# Fitting a minibinder to a mycobacterial oxidoreductase

A tryptophan sits on one of the target's helices, offering a broad aromatic face for a binder to lean against. It belongs to an SDR family NAD(P)-dependent oxidoreductase from Mycobacteroides abscessus, and the stretch used here may be just one domain of that protein.

Target sequence: MRVNPSEPRLVVVTGAGSGIGRATAMRFAKRGAHVVVTDLDLDTAIETVDLILAMGRNASAVQLDVTDPAHWADVARYVSIEYGVPDVLVNNAGIALGGPFLKLTPADWDRLL

Starting minibinder, 71 residues long: EEFRVHVFGEEDGEIVSWYRFFKDPEEAVEFMIEEFKNGADFIAVTDPDPSEEEEKKLLEKYKLFLKVFKR

Backbone model:
């Protein structure tokens, strides 16, 4: 067992169902963090969690509409109770290209950002 | 420069923020982890040239993050 104080242990990533949000979540998970994967589209958030679990790491999916302050507050409360205070919050929501295609090409990523 | 990673933290009791531009998401995440080691706890990924309104909203989101999680 190891707890590295210089490494995050609990990370929340918004917009993590695709694109850089997904890549961010997977990278933090590779470092050993518990990652709360959030996205407006729960199905894509679940797909990211499945990828993380396939790596032998830990994650959970939570639907989150970051444009709804009450929903954001409820999700933040849920995370605090179930997992604790996040070490890092990555706010990436609102920049993903949505839809059934879950991987972005470099061109798609450039358009989004 | 393809996208901006804007990090927020506190230094000597004051809010500080700064950003870098990236084309490669993997390099961006390495930067995010390094900035966490330096005390950052809120990170925003944005277009390279966000509007003044978007910048104001980012600061407000950081203040909300502090209120909810770091009180």

At the outset, the binder's third strand pairs with target L89 and N91 through backbone hydrogen bonds. Its first helix lies against target T24, R27, F28 and R31, while its second reaches that tryptophan, W72.

Each trial edits the parent sequence, meaning the best design so far, and is compared with it. All structures and outcomes here are computed predictions rather than laboratory measurements.

## Trial 1: K57Q

K57Q ranks higher than the starting design and becomes the parent sequence. The edit removes a positive charge from the binder's second helix, but neither lysine nor glutamine holds a steady contact with the target in this comparison. The pose shifts, and the contacts do not explain the gain.

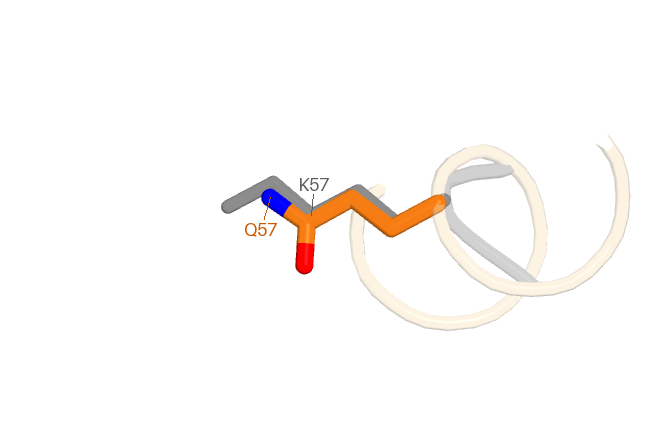
K57Q, with the old binder laid onto the new pose, the old side chain gray and the new one orange; target residues, blue in the close-ups, are too distant to draw here. Dashes in these pictures mark polar contacts in a single prediction; only those that persist from model to model count as bonds in the text.

## Trial 2: V45I

With V45I, the design ranks higher, and the edit is kept. Valine on the binder's third strand contributes a backbone hydrogen bond to target N91. Isoleucine preserves that bond and also nestles against target I20, V90 and N92. Both side chains are beta-branched and suit a strand, so the extra carbon probably helps by filling space that valine leaves open.

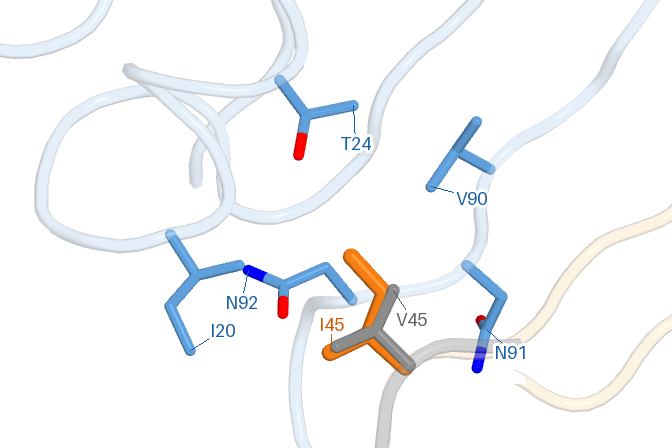
V45I beside target I20, T24, V90, N91 and N92, with the old binder laid onto the new pose.

## Trial 3: F36Q, K37Y, D47I and Q57V

Together, F36Q, K37Y, D47I and Q57V rank lower, so the parent sequence stays. On the binder's first helix, Q36 keeps phenylalanine's contacts with target P8 and V88 but loses E7 and D87. Its neighbor Y37 adds hydrogen bonds to target E7 and R31, while loop position 47 only grazes target I95 either way.

Binder Q57 by now hydrogen-bonds to the backbone of target L97, which a valine side chain cannot do. The salt bridge from binder E26 to target R27 also disappears. These losses may outweigh the new bonds, though no single edit can be blamed.

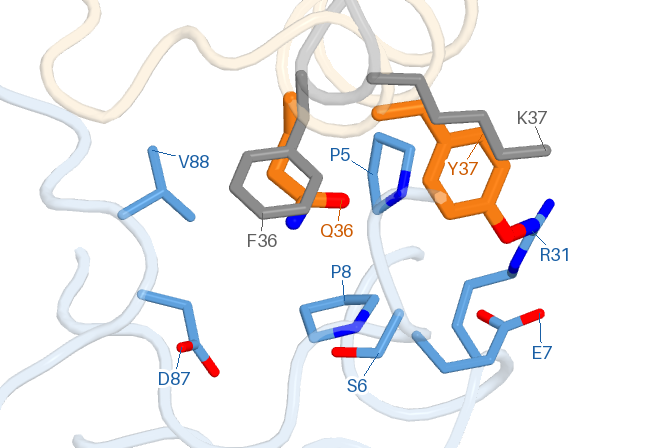
F36Q and K37Y among target S6, E7, P8, R31, D87 and V88.

## Trial 4: F36Y, K37R and L64F

The combination of F36Y, K37R and L64F ranks higher and is carried forward. Binder Y36 retains the aromatic ring and its contacts, adding target P5. R37 gains a hydrogen bond to the backbone of target S6 and a salt bridge with E7, although it remains near the like-charged R31.

On the second helix, F64 keeps leucine's contacts with target F101 and W109 and extends to W72 and A73. Binder K67 loses a salt bridge to target D110. Broader aromatic packing plausibly contributes, but the edits are not tested separately.

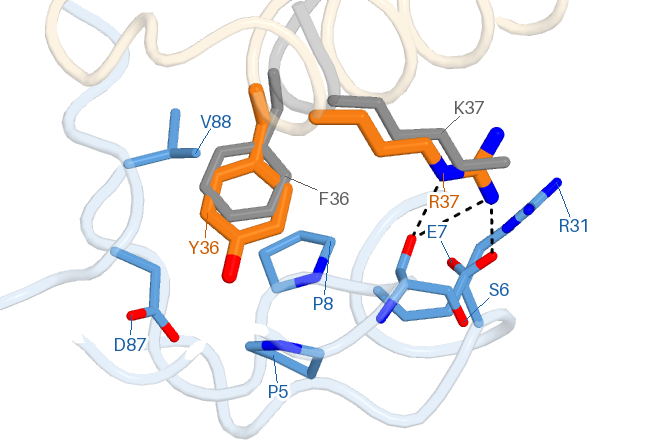
F36Y and K37R with target P5, S6, E7, P8, R31, D87 and V88.

## Trial 5: E26K, E30L, F65I and F69D

A variant carrying E26K, E30L, F65I and F69D ranks far lower and is discarded. It yields no reliable pose, so only the old contacts offer clues. Binder E26 pairs with target R27, where lysine would bring like charges together, and E30 has no steady partner.

Binder F65 rests on target L89, and F69 on W72, A76 and P86. Putting aspartate against that nonpolar patch would probably be costly, though any of the edits could contribute.

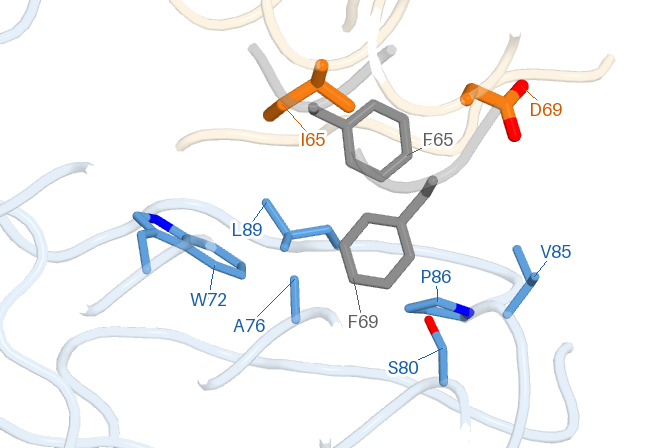
F69D and F65I laid onto the earlier design's pose, near target W72, A76, P86 and L89.

## Trial 6: I43A

I43A ranks higher and joins the parent sequence. Alanine maintains the third strand's backbone hydrogen bonds to target L89 and N91, but gives up isoleucine's packing against V88. Binder M32 also loses touch with target T24. Lost contacts do not explain a gain; one possibility is that a smaller side chain lets the paired strands settle more comfortably.

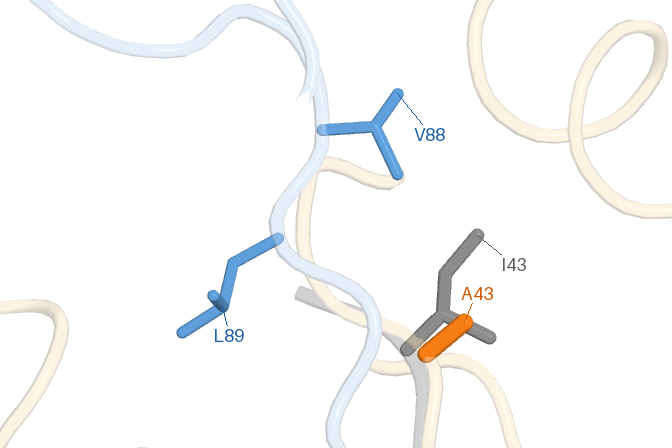
I43A next to target V88 and L89.

## Trial 7: I33Q

The design ranks lower with I33Q, so isoleucine stays. Both side chains reach from the binder's first helix to target P8, F28 and R31, and glutamine even adds a hydrogen bond to R31. That bond may not repay the cost of taking a polar amide out of water and placing it beside proline and phenylalanine.

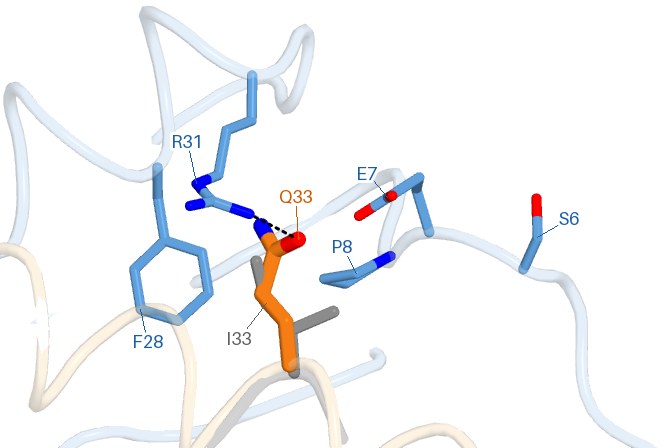
I33Q with target S6, E7, P8, F28 and R31.

## Trial 8: E26D, R37K, K61N and V68L

E26D, R37K, K61N and V68L rank higher as a set, giving a new parent sequence. Binder D26 still touches target R27 but loses the salt bridge. Position 37 returns to lysine, giving up its bonds to target S6 and E7 while no longer sitting close to the positive R31. Position 61 makes only glancing contact before and after.

On the second helix, L68 keeps target A76 and trades L113 for W72 and A73. Elsewhere, binder Y36 gains a hydrogen bond to target D87, binder E54 meets F101, and binder F64 meets L102. Better packing and less repulsion could both matter, but their shares are unknown.

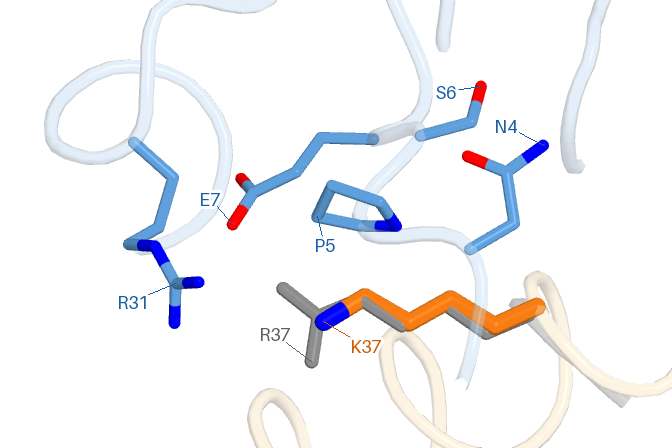
R37K beside target N4, P5, S6, E7 and R31.

## Trial 9: F42I

F42I ranks lower and is dropped. The phenylalanine on the binder's third strand lies across target L89 and N91, whereas isoleucine merely brushes L89. New bonds elsewhere, including a salt bridge from binder K37 to target E7, come with lost packing at binder Y36, F69 and K70. The ring seems to cover the target strand in a way that the smaller side chain cannot.

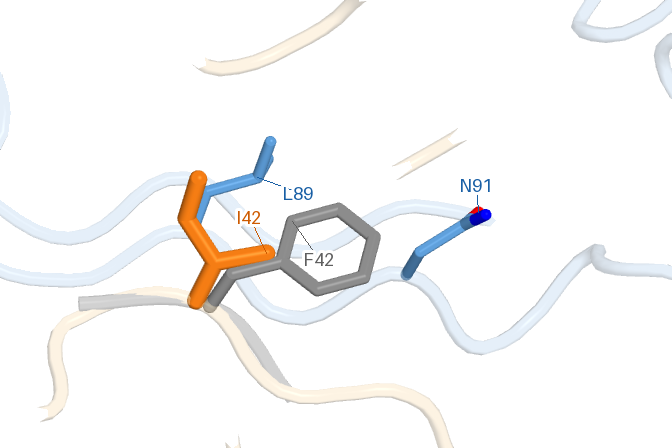
F42I opposite target L89 and N91.

## Trial 10: D26Q

D26Q leaves the ranking about level, and the parent sequence keeps aspartate. Glutamine stays against target R27 and adds a hydrogen bond to it. Meanwhile, binder E30 loses the salt bridges it now makes with target R27 and R31. The gain and losses along this helix may roughly cancel.

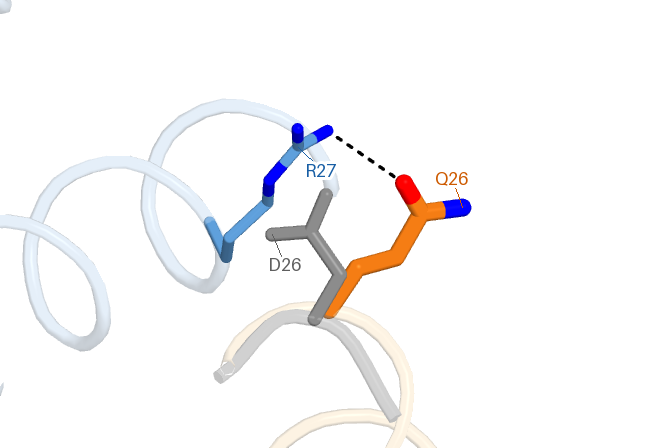
D26Q alongside target R27.

## Trial 11: D41M, A43W, Q57V and L58S

With D41M, A43W, Q57V and L58S, the design ranks far lower, and none is kept. Strand pairing survives at binder positions 41 and 43, and W43 adds contact with target V88. V57 loses glutamine's hydrogen bond, now to the backbone of target L102, and S58 gives up a faint contact with target F101. Binder Y36 also loses its bond to target D87.

Crowding by tryptophan would fit the earlier preference for alanine over isoleucine. However, valine and serine could also destabilize the second helix, so the cause remains open.

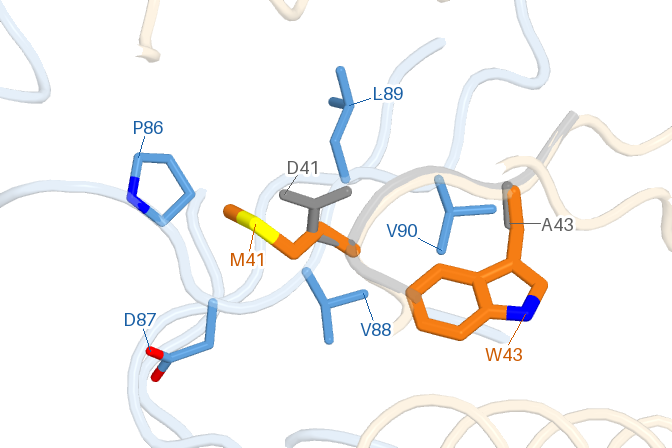
A43W and D41M along target P86, D87, V88, L89 and V90.

## Trial 12: G9R

G9R ranks about the same as the parent sequence and is not adopted. Neither residue at this position on the binder's first strand engages the target steadily. The hydrogen bond from binder Y36 to target D87 disappears, which suggests that this bond alone is not decisive.

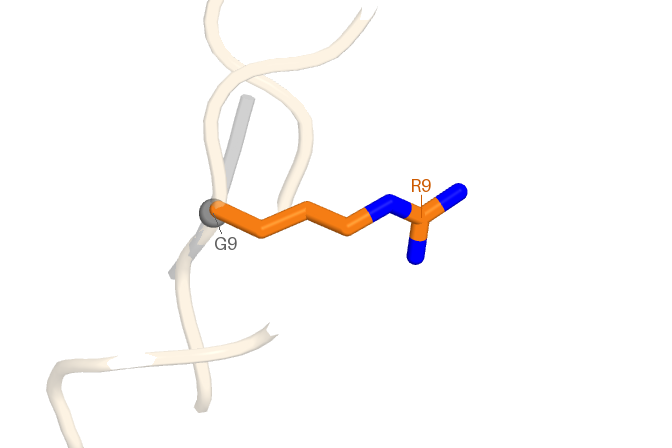
G9R, with no target residue near enough to draw.

## Trial 13: A44Y, N61A and L68V

Combining A44Y, N61A and L68V gives a design that ranks lower, leaving the parent sequence in place. Binder Y44 and A61 turn glancing contacts into packing against target N91 and F101, respectively. V68 keeps target A76 but exchanges W72 and A73 for L113.

The contacts that binder Y36, E54 and F64 gained in trial 8 vanish too. Both trials are consistent with a preference for leucine at 68, although neither isolates it.

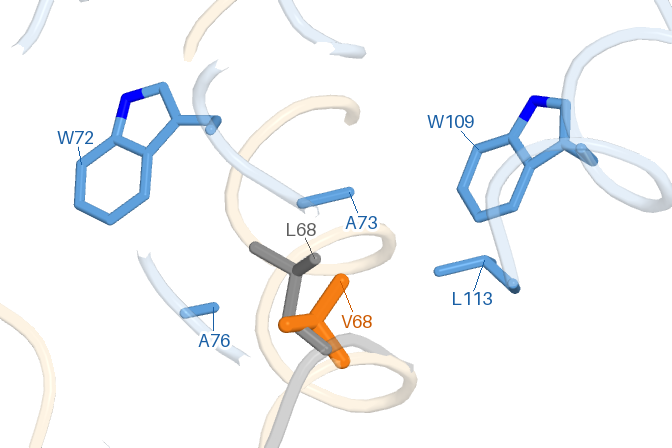
L68V among target W72, A73, A76, W109 and L113.

## Trial 14: T46S

The ranking is essentially unchanged by T46S, so threonine remains. On the binder's third strand, threonine touches target F101, while serine only skims I95. Binder E54 loses its contact with F101 as well, suggesting that these particular contacts carry little weight.

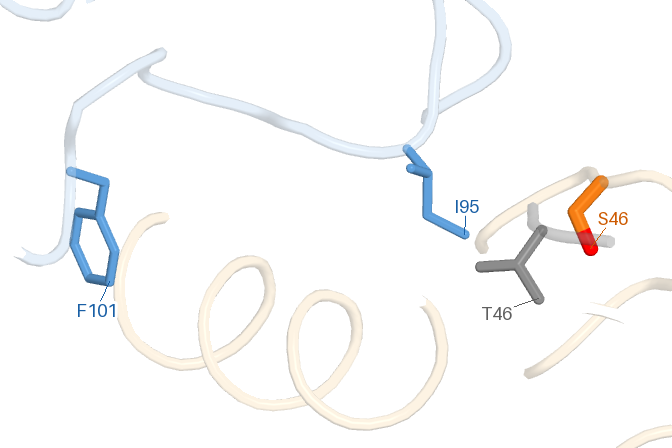
T46S near target I95 and F101.

## Trial 15: E30D

E30D comes out about even with the parent sequence and is set aside. Both acids form salt bridges from the binder's first helix to target R27 and R31. The long, flexible arginines can apparently accommodate a shorter partner with the same charge.

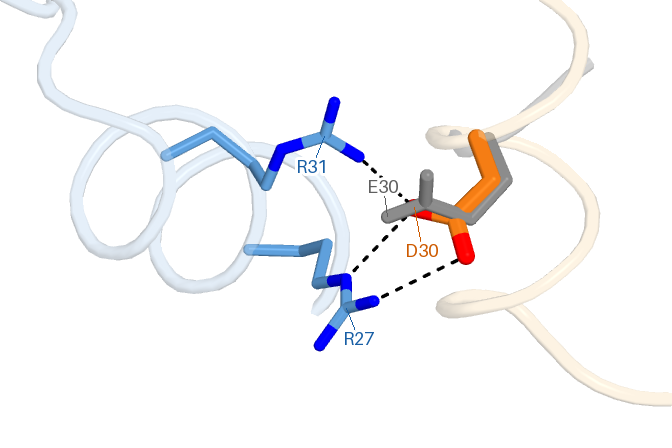
E30D facing target R27 and R31.

## Trial 16: N38K

With N38K, the design ranks about the same, and asparagine is retained. Neither side chain has a lasting target contact from this spot on the binder's first helix, which probably explains why the added charge matters so little.

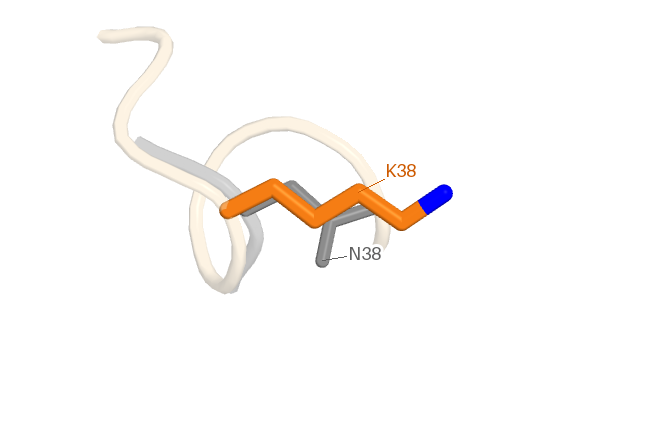
N38K, with no target residue within drawing distance.

## What this target wants from a binder

The best design is the one from trial 8, which ranks far higher than the start and has a confidently predicted interface. It carries E26D, F36Y, I43A, V45I, K57Q, K61N, L64F and V68L.

Final sequence: EEFRVHVFGEEDGEIVSWYRFFKDPDEAVEFMIEEYKNGADFAAITDPDPSEEEEKQLLENYKFFLKLFKR

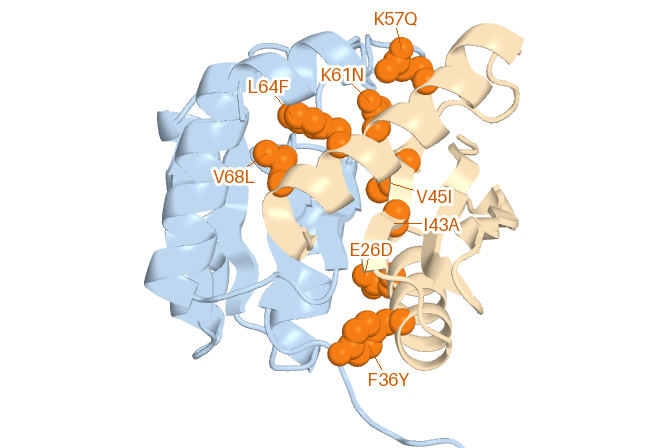
The whole final complex, with the target pale blue, the binder pale orange and side chains that differ from the start as orange spheres.

The predictions favor a binder strand whose positions 41, 43 and 45 pair with the backbone of target L89 and N91. Single edits give the clearest guidance here: an aromatic phenylalanine at 42, a small alanine at 43, and isoleucine at 45 to reach target I20 and V90.

On the binder's first helix, they favor a nonpolar isoleucine at 33 against target P8 and F28. Either acid serves at 30, opposite target R27 and R31. Grouped edits also point, less firmly, to an aromatic ring at 36.

On the second helix, the favored design has glutamine at 57 and sets the hydrophobic F64, L68 and F69 against the target surface around W72, A76 and W109, with binder F65 covering L89. Support for those hydrophobic choices comes only from contacts and combined edits.

The predictions argue against a polar amide at binder position 33 or losing the ring at 42 and, more tentatively, against tryptophan at 43 or a negative charge at 69. An extra hydrogen bond does not reliably raise the ranking. Predicted binding seems to benefit more when each side chain's size and polarity suit its surroundings.